Client: The target is a flavodoxin from Tateyamaria.
Target sequence: MPITPRPAIFCFSKTGHSRRVADAFACRTGADIVQIEVERYRFPLLWIARAIWDVGRKAAPPLLTGNIVPAQRPWIVAAGPVWANEPAPPLRSVLAGLATLEAPVGVLLTCGRSKEQSNSFATCETVLGRPLAACVSIPNDIEDTEDMDVLLSAFASAMTGRSSLGAA
Starting binder, a minibinder of 85 residues: MSELEKEIREVAERLMKENPGASAVEIAVAAGLEIYKRKGMRFKAQIDSRVLKNPDLSPEEKIDIIVKQIAKQIENGSSAIRLPF

Predicted starting complex, target first:
Amino acid sequence: MPITPRPAIFCFSKTGHSRRVADAFACRTGADIVQIEVERYRFPLLWIARAIWDVGRKAAPPLLTGNIVPAQRPWIVAAGPVWANEPAPPLRSVLAGLATLEAPVGVLLTCGRSKEQSNSFATCETVLGRPLAACVSIPNDIEDTEDMDVLLSAFASAMTGRSSLGAA
Amino acid sequence: MSELEKEIREVAERLMKENPGASAVEIAVAAGLEIYKRKGMRFKAQIDSRVLKNPDLSPEEKIDIIVKQIAKQIENGSSAIRLPF
């Protein structure tokens, strides 16, 4: 009996925005969500200083969730926030771990600013070491709106190869 | 206006005729996606939420602005992604 493994989403979220968007994407695609945890960011208030330091150093911190990387996934998405016009440091760690895999990799970023994400996509591709299969950014102020749904549907279509407007 | 922007606009115009119930955002994003696929490019979408949520913009105005944003994103990012060989 042939079993097709589900796609996977590796999601880092500190304030909840990225997780909510990742959940909506998972519902559309049937992907498994793997929540990424980082020991350096577990402590109240201290995590902020560590995050600022890591952003400045372009660090890829060790992940608590371990090294579980799906062996046979049709595609993988790294999801997380943009900090200071860069992907948050845990996304660097995820993407570096994905660099050794052959599966197509997409990136789903969330941001507080409505305009600027171009450097974040380029950074993600640099860390991955190959082109992203697709990438999209979701501003926080369109979460749970029809506009978010349109962008997620187009992103899902790009990752799966299906039409975003359906069979019209 | 770039050549890429013109191509996306042409697809958007066709999609509007084919999908009269679709929203401006749906049309613009789908047009961009079709052009990405046609040219063998990787899909990238970064759209200004203030345009998306602006009640003073007509559907045609939203499409025009979003198409410009998508074309600019492709133009700014494409050369950085291409492999040197």
Every structure and binding outcome discussed here is computed, and none has been measured in a laboratory. The first variant is Ala45Trp + Lys53Asn, one substitution in a binder loop and one in its third helix. How does it compare with the template?

Consultant: Computed binding goes down sharply, so the template stays as it was. In the template, Ala45 shares backbone hydrogen bonds with the target's Cys135 and Ser137 and lies against Val136. Lys53 reaches the backbone of the target's Asp141 through its side chain and also touches Ile142. The variant's placement is too uncertain to read new contacts. Tryptophan's bulk may be hard to fit beside that strand, but the two changes came together, so neither can be blamed alone.

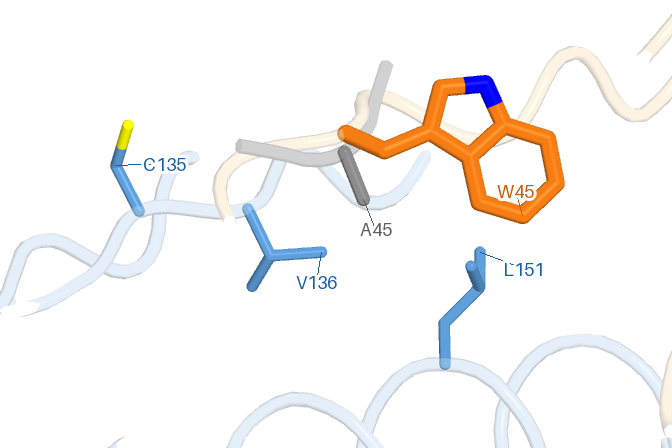
Ala45Trp laid onto the earlier design's pose, with the old side chain gray, the new one orange and the target's Cys135, Val136 and Leu151 blue. These views use one predicted model apiece and draw its polar contacts as dashes; the text counts only contacts that most of the models share.

Client: Next is Leu52Phe, in the third helix, on the same template. What does the larger ring do?

Consultant: It sends computed binding down by a large margin, and Leu52 is kept. Leucine touches both Ile142 and Asp147 of the target, while phenylalanine keeps only Asp147. Nearby, the binder's Ser49 loses its contact with the target's Pro139, and Lys53 loses Ile142. The ring is probably too large for this spot, since neighboring contacts disappear along with one of its own.

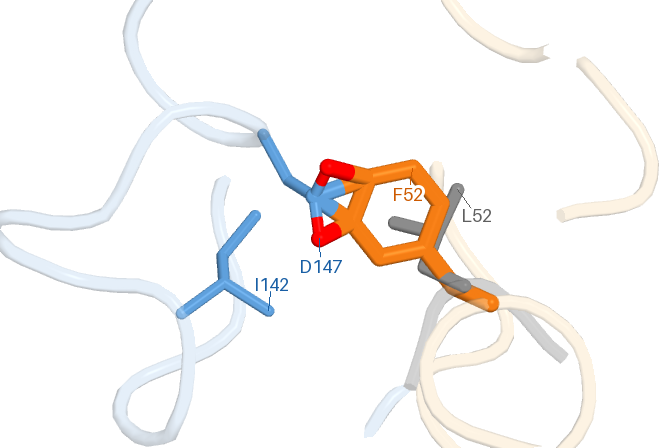
Leu52Phe beside the target's Ile142 and Asp147.

Client: Ile81Leu changes a loop residue close to the binder's C-terminal end. What happens there?

Consultant: Here too computed binding falls steeply, and the template is unchanged. Neither isoleucine nor leucine holds a steady contact with the target. The one recorded loss is elsewhere, where the binder's Lys53 no longer touches the target's Ile142. That is little to set against so large a drop, and the contacts don't explain it.

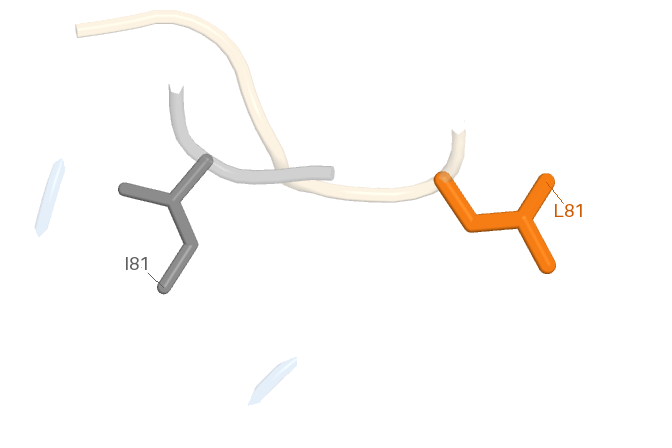
Ile81Leu, with the old binder laid onto the new pose and no target residue close enough to be drawn.

Client: Lys37Arg + Lys44Arg swaps one positive side chain for another in two places, the second helix and the loop after it. Does that matter?

Consultant: Yes, computed binding goes up, and both substitutions are carried into the template. Lys37 hydrogen-bonds to the backbone of the target's Arg162. Arg37 does so too, adds the backbone of Ser157, and lies against Arg162. Lys44 only touches Cys135, whereas Arg44 also meets Phe121 and forms a salt bridge with the target's Glu125. Some contacts are lost in exchange: the binder's Arg42 with Leu132, Ala45 with Val136 and Lys53 with Ile142. Arginine can form more hydrogen bonds than lysine, which may help at both sites, though their shares can't be separated.

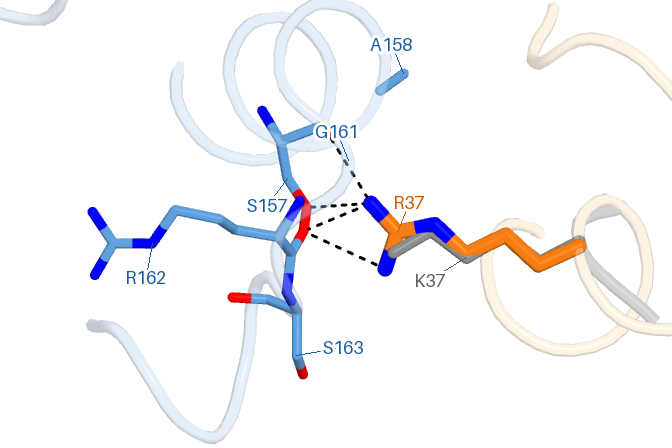
Lys37Arg beside the target's Ser157, Ala158, Gly161, Arg162 and Ser163.

Client: With Arg37 and Arg44 in the template, take Gln73Met in the fourth helix. How does a nonpolar side chain fare?

Consultant: Computed binding drops a long way, so Gln73 remains. Glutamine lies against the target's Phe121, and methionine finds no steady partner. The binder's Gln46 does pick up Glu116 and a hydrogen bond to the backbone of Gln117, but without any benefit to the prediction. Losing the Phe121 contact may contribute, though it seems a small change for such a large fall.

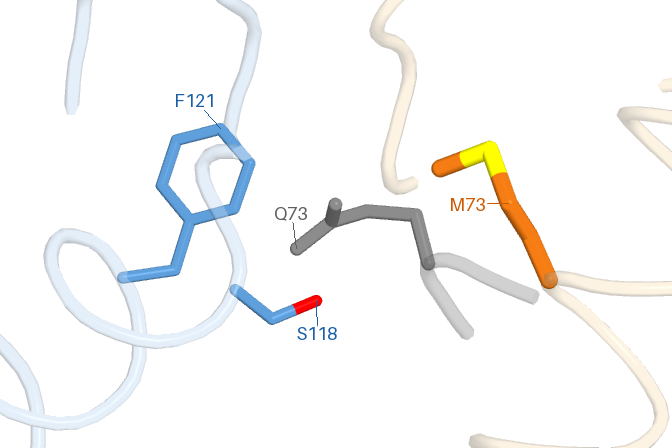
Gln73Met beside the target's Ser118 and Phe121.

Client: Glu26Met + Phe43Met places methionine in the second helix and in the loop that follows. What is the result?

Consultant: A large decrease in computed binding, and neither substitution is kept. Glu26 touches the target's Val150, and Met26 spreads onto Asp147 and Leu151 as well. At position 43, the paired backbone hydrogen bonds with Cys135 survive, and methionine meets Ala154, Phe155 and Ala158 where phenylalanine meets Ala154 and Ala158. The binder's Gln46 gains a hydrogen bond to the backbone of Gln117, while Leu52 loses Asp147. Contacts at both changed sites grow, so they don't account for the drop. Loss of the aromatic ring at 43 is one possible cause, but this pair can't isolate it.

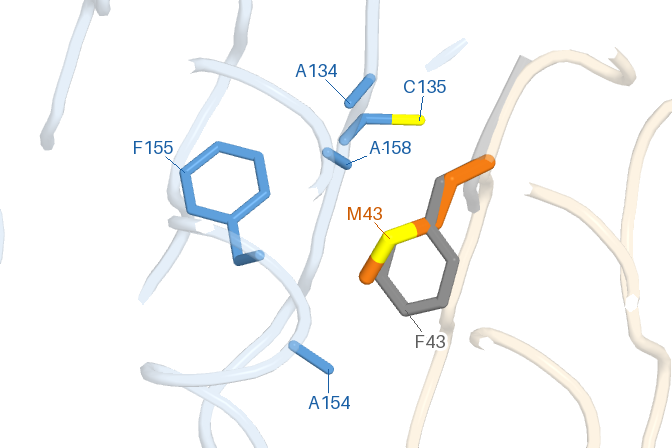
Phe43Met beside the target's Ala134, Cys135, Ala154, Phe155 and Ala158.

Client: Gln46Ser shortens a polar loop residue. Does the smaller side chain change anything?

Consultant: Computed binding stays level, and the template keeps Gln46. Glutamine makes only light contact with its surroundings, among them the target's Ser114, Lys115 and Phe121. Serine sits more firmly: it lies against Glu116, Gln117 and Phe121 and hydrogen-bonds to the backbone of Gln117 and to Ser137. Around it, the binder's Phe43 gains Val136, Ser49 gains paired backbone hydrogen bonds with Ser114, and Arg50 also reaches Ser114. On contacts alone a rise might be expected, and they don't show why none appears.

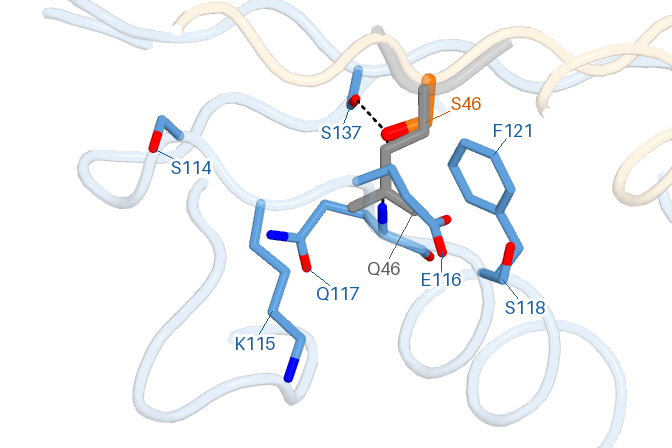
Gln46Ser beside the target's Ser114, Lys115, Glu116, Gln117, Ser118, Phe121 and Ser137.

Client: At the same position, Gln46Phe goes the other way in size and polarity. What does the prediction say?

Consultant: Computed binding plunges, and Gln46 stays in place. Phenylalanine lies against the target's Ser114, Lys115 and Glu116. Other contacts even increase: the binder's Arg42 regains Leu132, Ala45 regains Val136, and the backbone of Ser49 hydrogen-bonds to Ser114. A plausible reason is polarity, because the ring rests on polar and charged residues that it can't pair with.

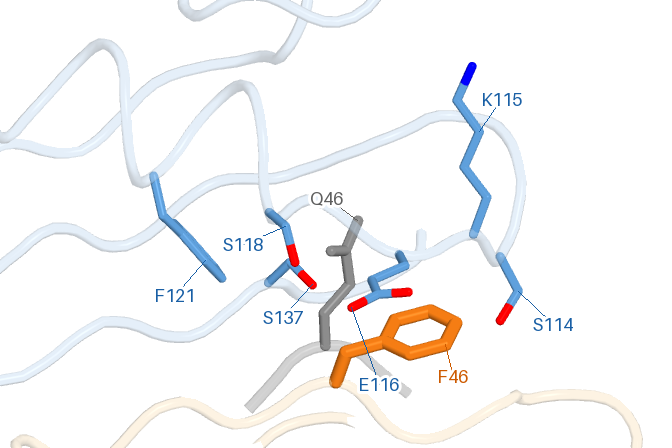
Gln46Phe beside the target's Ser114, Lys115, Glu116, Ser118, Phe121 and Ser137.

Client: Arg44Tyr + Gln46Met changes two loop residues that are almost neighbors. Where does that lead?

Consultant: To a steep fall in computed binding, with both template residues retained. Arg44 touches the target's Phe121 and Cys135 and forms the salt bridge with Glu125, while Gln46 makes its light contacts. The variant's pose can't be trusted, so its own contacts remain unknown. Tyrosine lacks the positive charge needed to pair with Glu125, which may matter, but the effect can't be divided between the two sites.

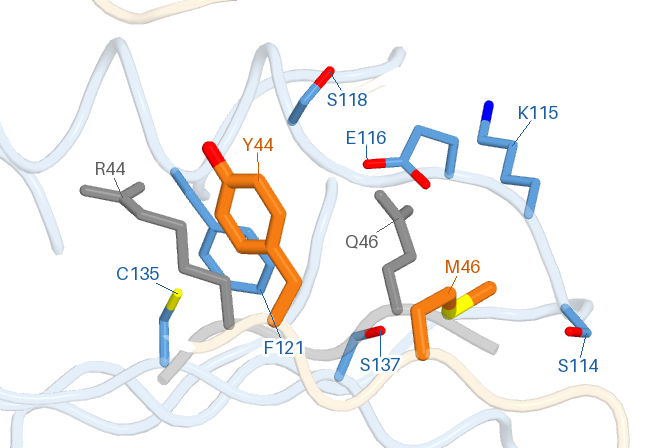
Arg44Tyr + Gln46Met beside the target's Ser114, Lys115, Glu116, Ser118, Phe121, Cys135 and Ser137.

Client: Val25Leu makes a nonpolar residue in the second helix slightly larger. Is there an effect?

Consultant: There is: computed binding goes up, and Leu25 joins Arg37 and Arg44 in the template. Valine touches only the target's Val150, whereas leucine also meets Asp147 and Leu151. Elsewhere, the binder's Gln46 gains Phe121, and Arg50 comes near Lys115, a like charge that is unlikely to help. The longer nonpolar side chain probably covers more of the target's helix.

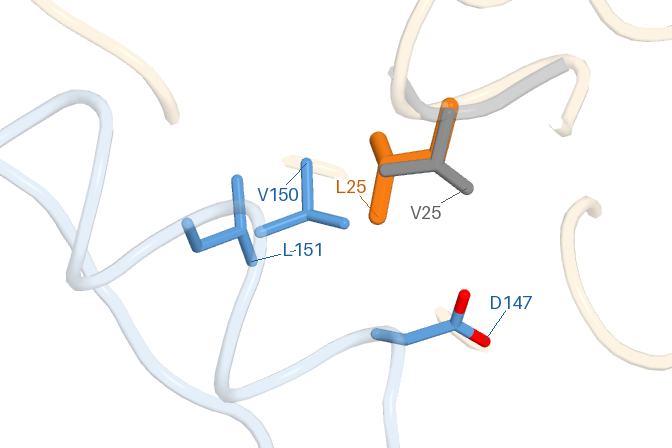
Val25Leu beside the target's Asp147, Val150 and Leu151.

Client: On this template, Lys53Ile replaces a charged residue in the third helix with a nonpolar one. How does it do?

Consultant: Computed binding goes down, plainly though less drastically than in many other variants, and Lys53 is kept. In this template, lysine has a salt bridge with the target's Asp141 and a hydrogen bond to that residue's backbone. Isoleucine has no steady contact at all. The binder's Arg50 also moves out of reach of Lys115. Isoleucine's side chain can neither carry charge nor hydrogen-bond, which fits the loss.

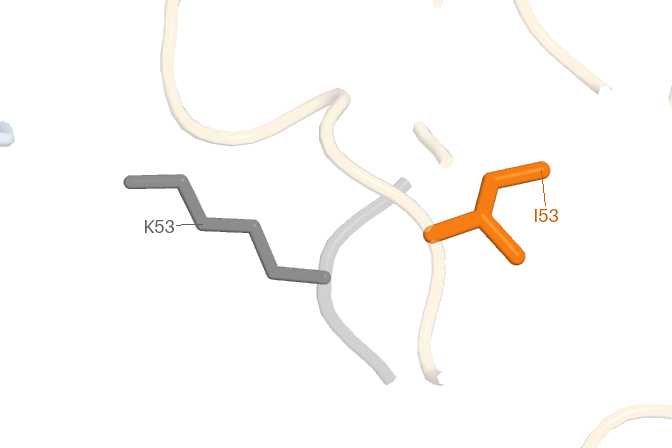
Lys53Ile, with the old binder laid onto the new pose and no target residue close enough to be drawn.

Client: Phe43Arg + Lys53Gln alters the loop and the third helix together. What comes of it?

Consultant: Computed binding falls heavily, and the template is left alone. Phe43 pairs backbone to backbone with the target's Cys135 and rests on Ala154 and Ala158, while Lys53 holds Asp141. The model gives no reliable placement for either new side chain. A charged arginine would suit those alanines poorly, and glutamine can't keep a salt bridge, but the pair doesn't show which change weighs more.

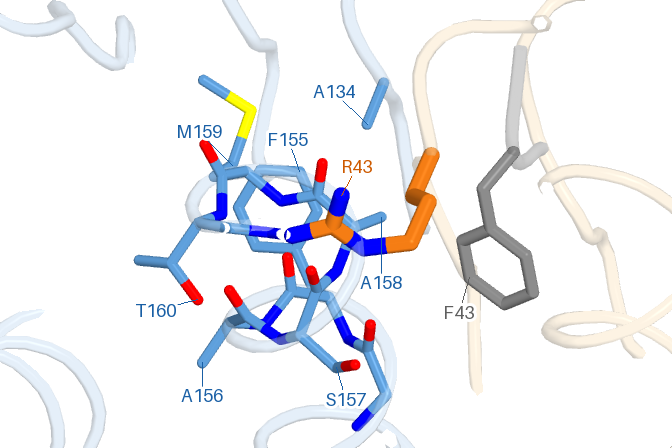
Phe43Arg laid onto the earlier design's pose, beside the target's Ala134, Ala154, Phe155, Ala156, Ser157, Ala158, Met159, Thr160 and Gly161.

Client: Phe43Arg + Ser49Phe keeps the same loop substitution but pairs it with one at the start of the third helix. And this one?

Consultant: Another large drop in computed binding, and neither change is carried forward. Ser49 lies against the target's Pro139 and hydrogen-bonds to Asp141, and Phe43 has the contacts just described. Again the new pose is too unsure to interpret. Phenylalanine's side chain can't hydrogen-bond to Asp141, a likely cost, yet Phe43Arg is present too and the blame can't be assigned.

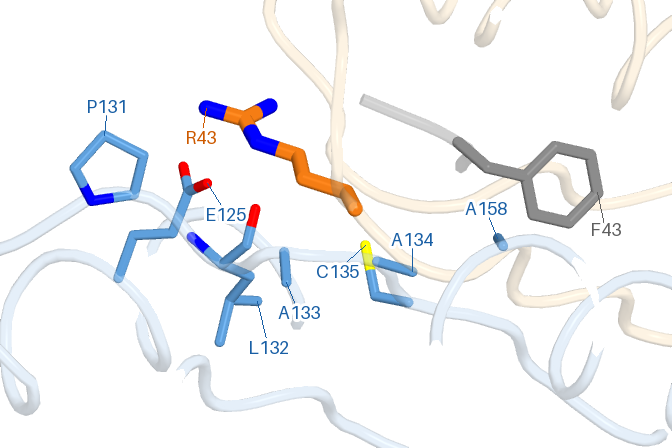
Phe43Arg laid onto the earlier design's pose, beside the target's Glu125, Pro131, Leu132, Ala133, Ala134, Cys135 and Ala158.

Client: Phe43Leu changes position 43 by itself, and leucine is still nonpolar. Is that enough?

Consultant: No, computed binding goes down greatly, and Phe43 stays. Leucine preserves the backbone pairing with the target's Cys135 and the contacts with Ala154 and Ala158, and even adds Val136. The list of contacts therefore doesn't explain the loss. What leucine lacks is the larger aromatic ring, which is the likeliest reason, and here no second substitution clouds the result.

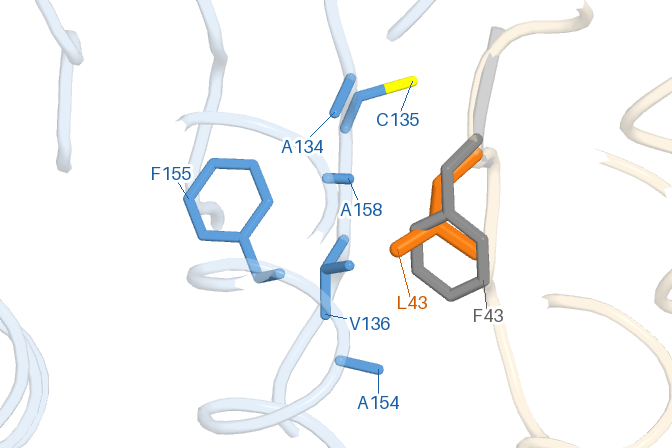
Phe43Leu beside the target's Ala134, Cys135, Val136, Ala154, Phe155 and Ala158.

Client: Arg42Pro removes a positive charge next door in the loop. What does that do?

Consultant: Very little: computed binding is essentially unchanged, and the template keeps Arg42. Arginine lies against the target's Pro131 and Ala133, while proline only grazes Leu132 and Ala133. Meanwhile the binder's Tyr36 gains a hydrogen bond to the backbone of Ala158, and Arg50 is no longer near Lys115. These small gains and losses may cancel out.

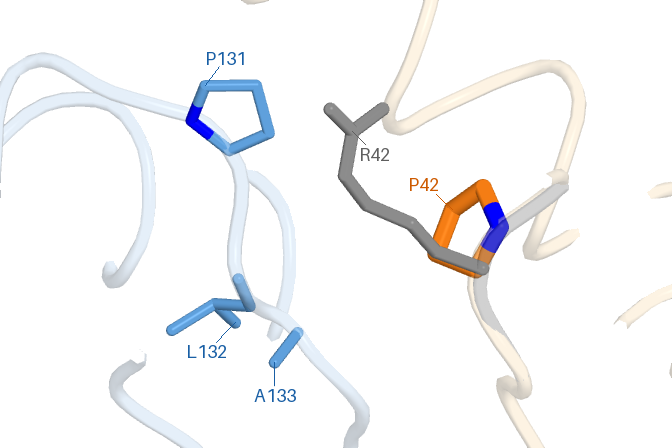
Arg42Pro beside the target's Pro131, Leu132 and Ala133.

Client: Gln46Ser again, now on the template that carries Leu25. Is the answer the same?

Consultant: It differs: computed binding goes up this time, and Ser46 enters the template. Here Gln46 touches the target's Phe121 and hydrogen-bonds to the backbone of Gln117. Ser46 keeps both, adds contact with Glu116 and Gln117, and hydrogen-bonds to Ser137. The binder's Ser49 gains hydrogen bonds to Ser114 through both backbone and side chain, Gln73 reaches Ser118, and Arg50 leaves Lys115. A small polar side chain seems to suit these polar surroundings. Only Leu25 separates this template from the earlier one, and the contacts don't show why it changes the answer.

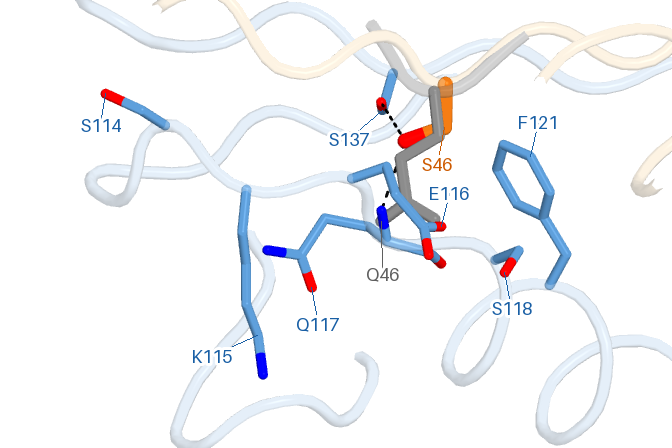
Gln46Ser beside the target's Ser114, Lys115, Glu116, Gln117, Ser118, Phe121 and Ser137.

Client: Which design is best overall, and what does it carry?

Consultant: It is this last template, with Val25Leu, Lys37Arg, Lys44Arg and Gln46Ser, and its computed binding is far above that of the starting binder.
Best design: MSELEKEIREVAERLMKENPGASALEIAVAAGLEIYRRKGMRFRASIDSRVLKNPDLSPEEKIDIIVKQIAKQIENGSSAIRLPF

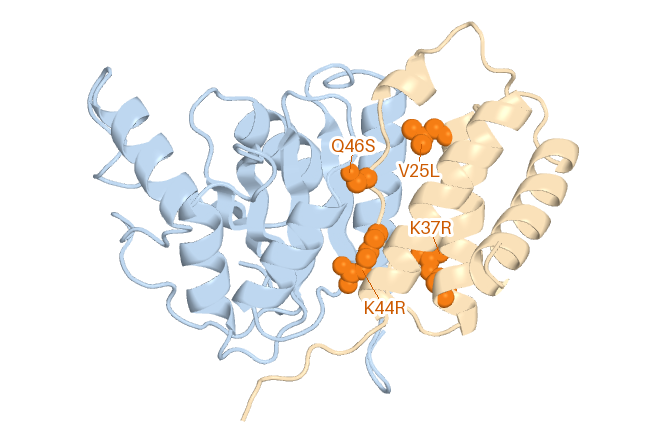
The whole final complex, target pale blue and binder pale orange, with the side chains that differ from the start as orange spheres.

Client: What, then, does this target want from a binder?

Consultant: The predictions favor a nonpolar face on the second helix, with leucine at 25 lying along the target's Asp147, Val150 and Leu151. They favor phenylalanine at 43 most consistently: leucine alone costs a great deal, and methionine and arginine also fail, though only in pairs. Arginine looks suited to 37, near Ser157 and Arg162, and to 44, facing Glu125, but those two gains arrived together.

At 46, a small polar serine is level or better depending on the template, while phenylalanine is costly and methionine fell in a pair. Position 53 favors lysine opposite Asp141. Isoleucine alone lowers computed binding, and asparagine and glutamine were tried only alongside other changes. Leucine at 52 and glutamine at 73 are best kept, as is isoleucine at 81, though its role is unexplained. Position 42 appears tolerant.

Avoid bulky rings at 46 and 52, and be wary of them at 45 and 49, where the evidence comes only from pairs. Avoid giving up the positive charge that faces Asp141, and treat the one facing Glu125 with similar care.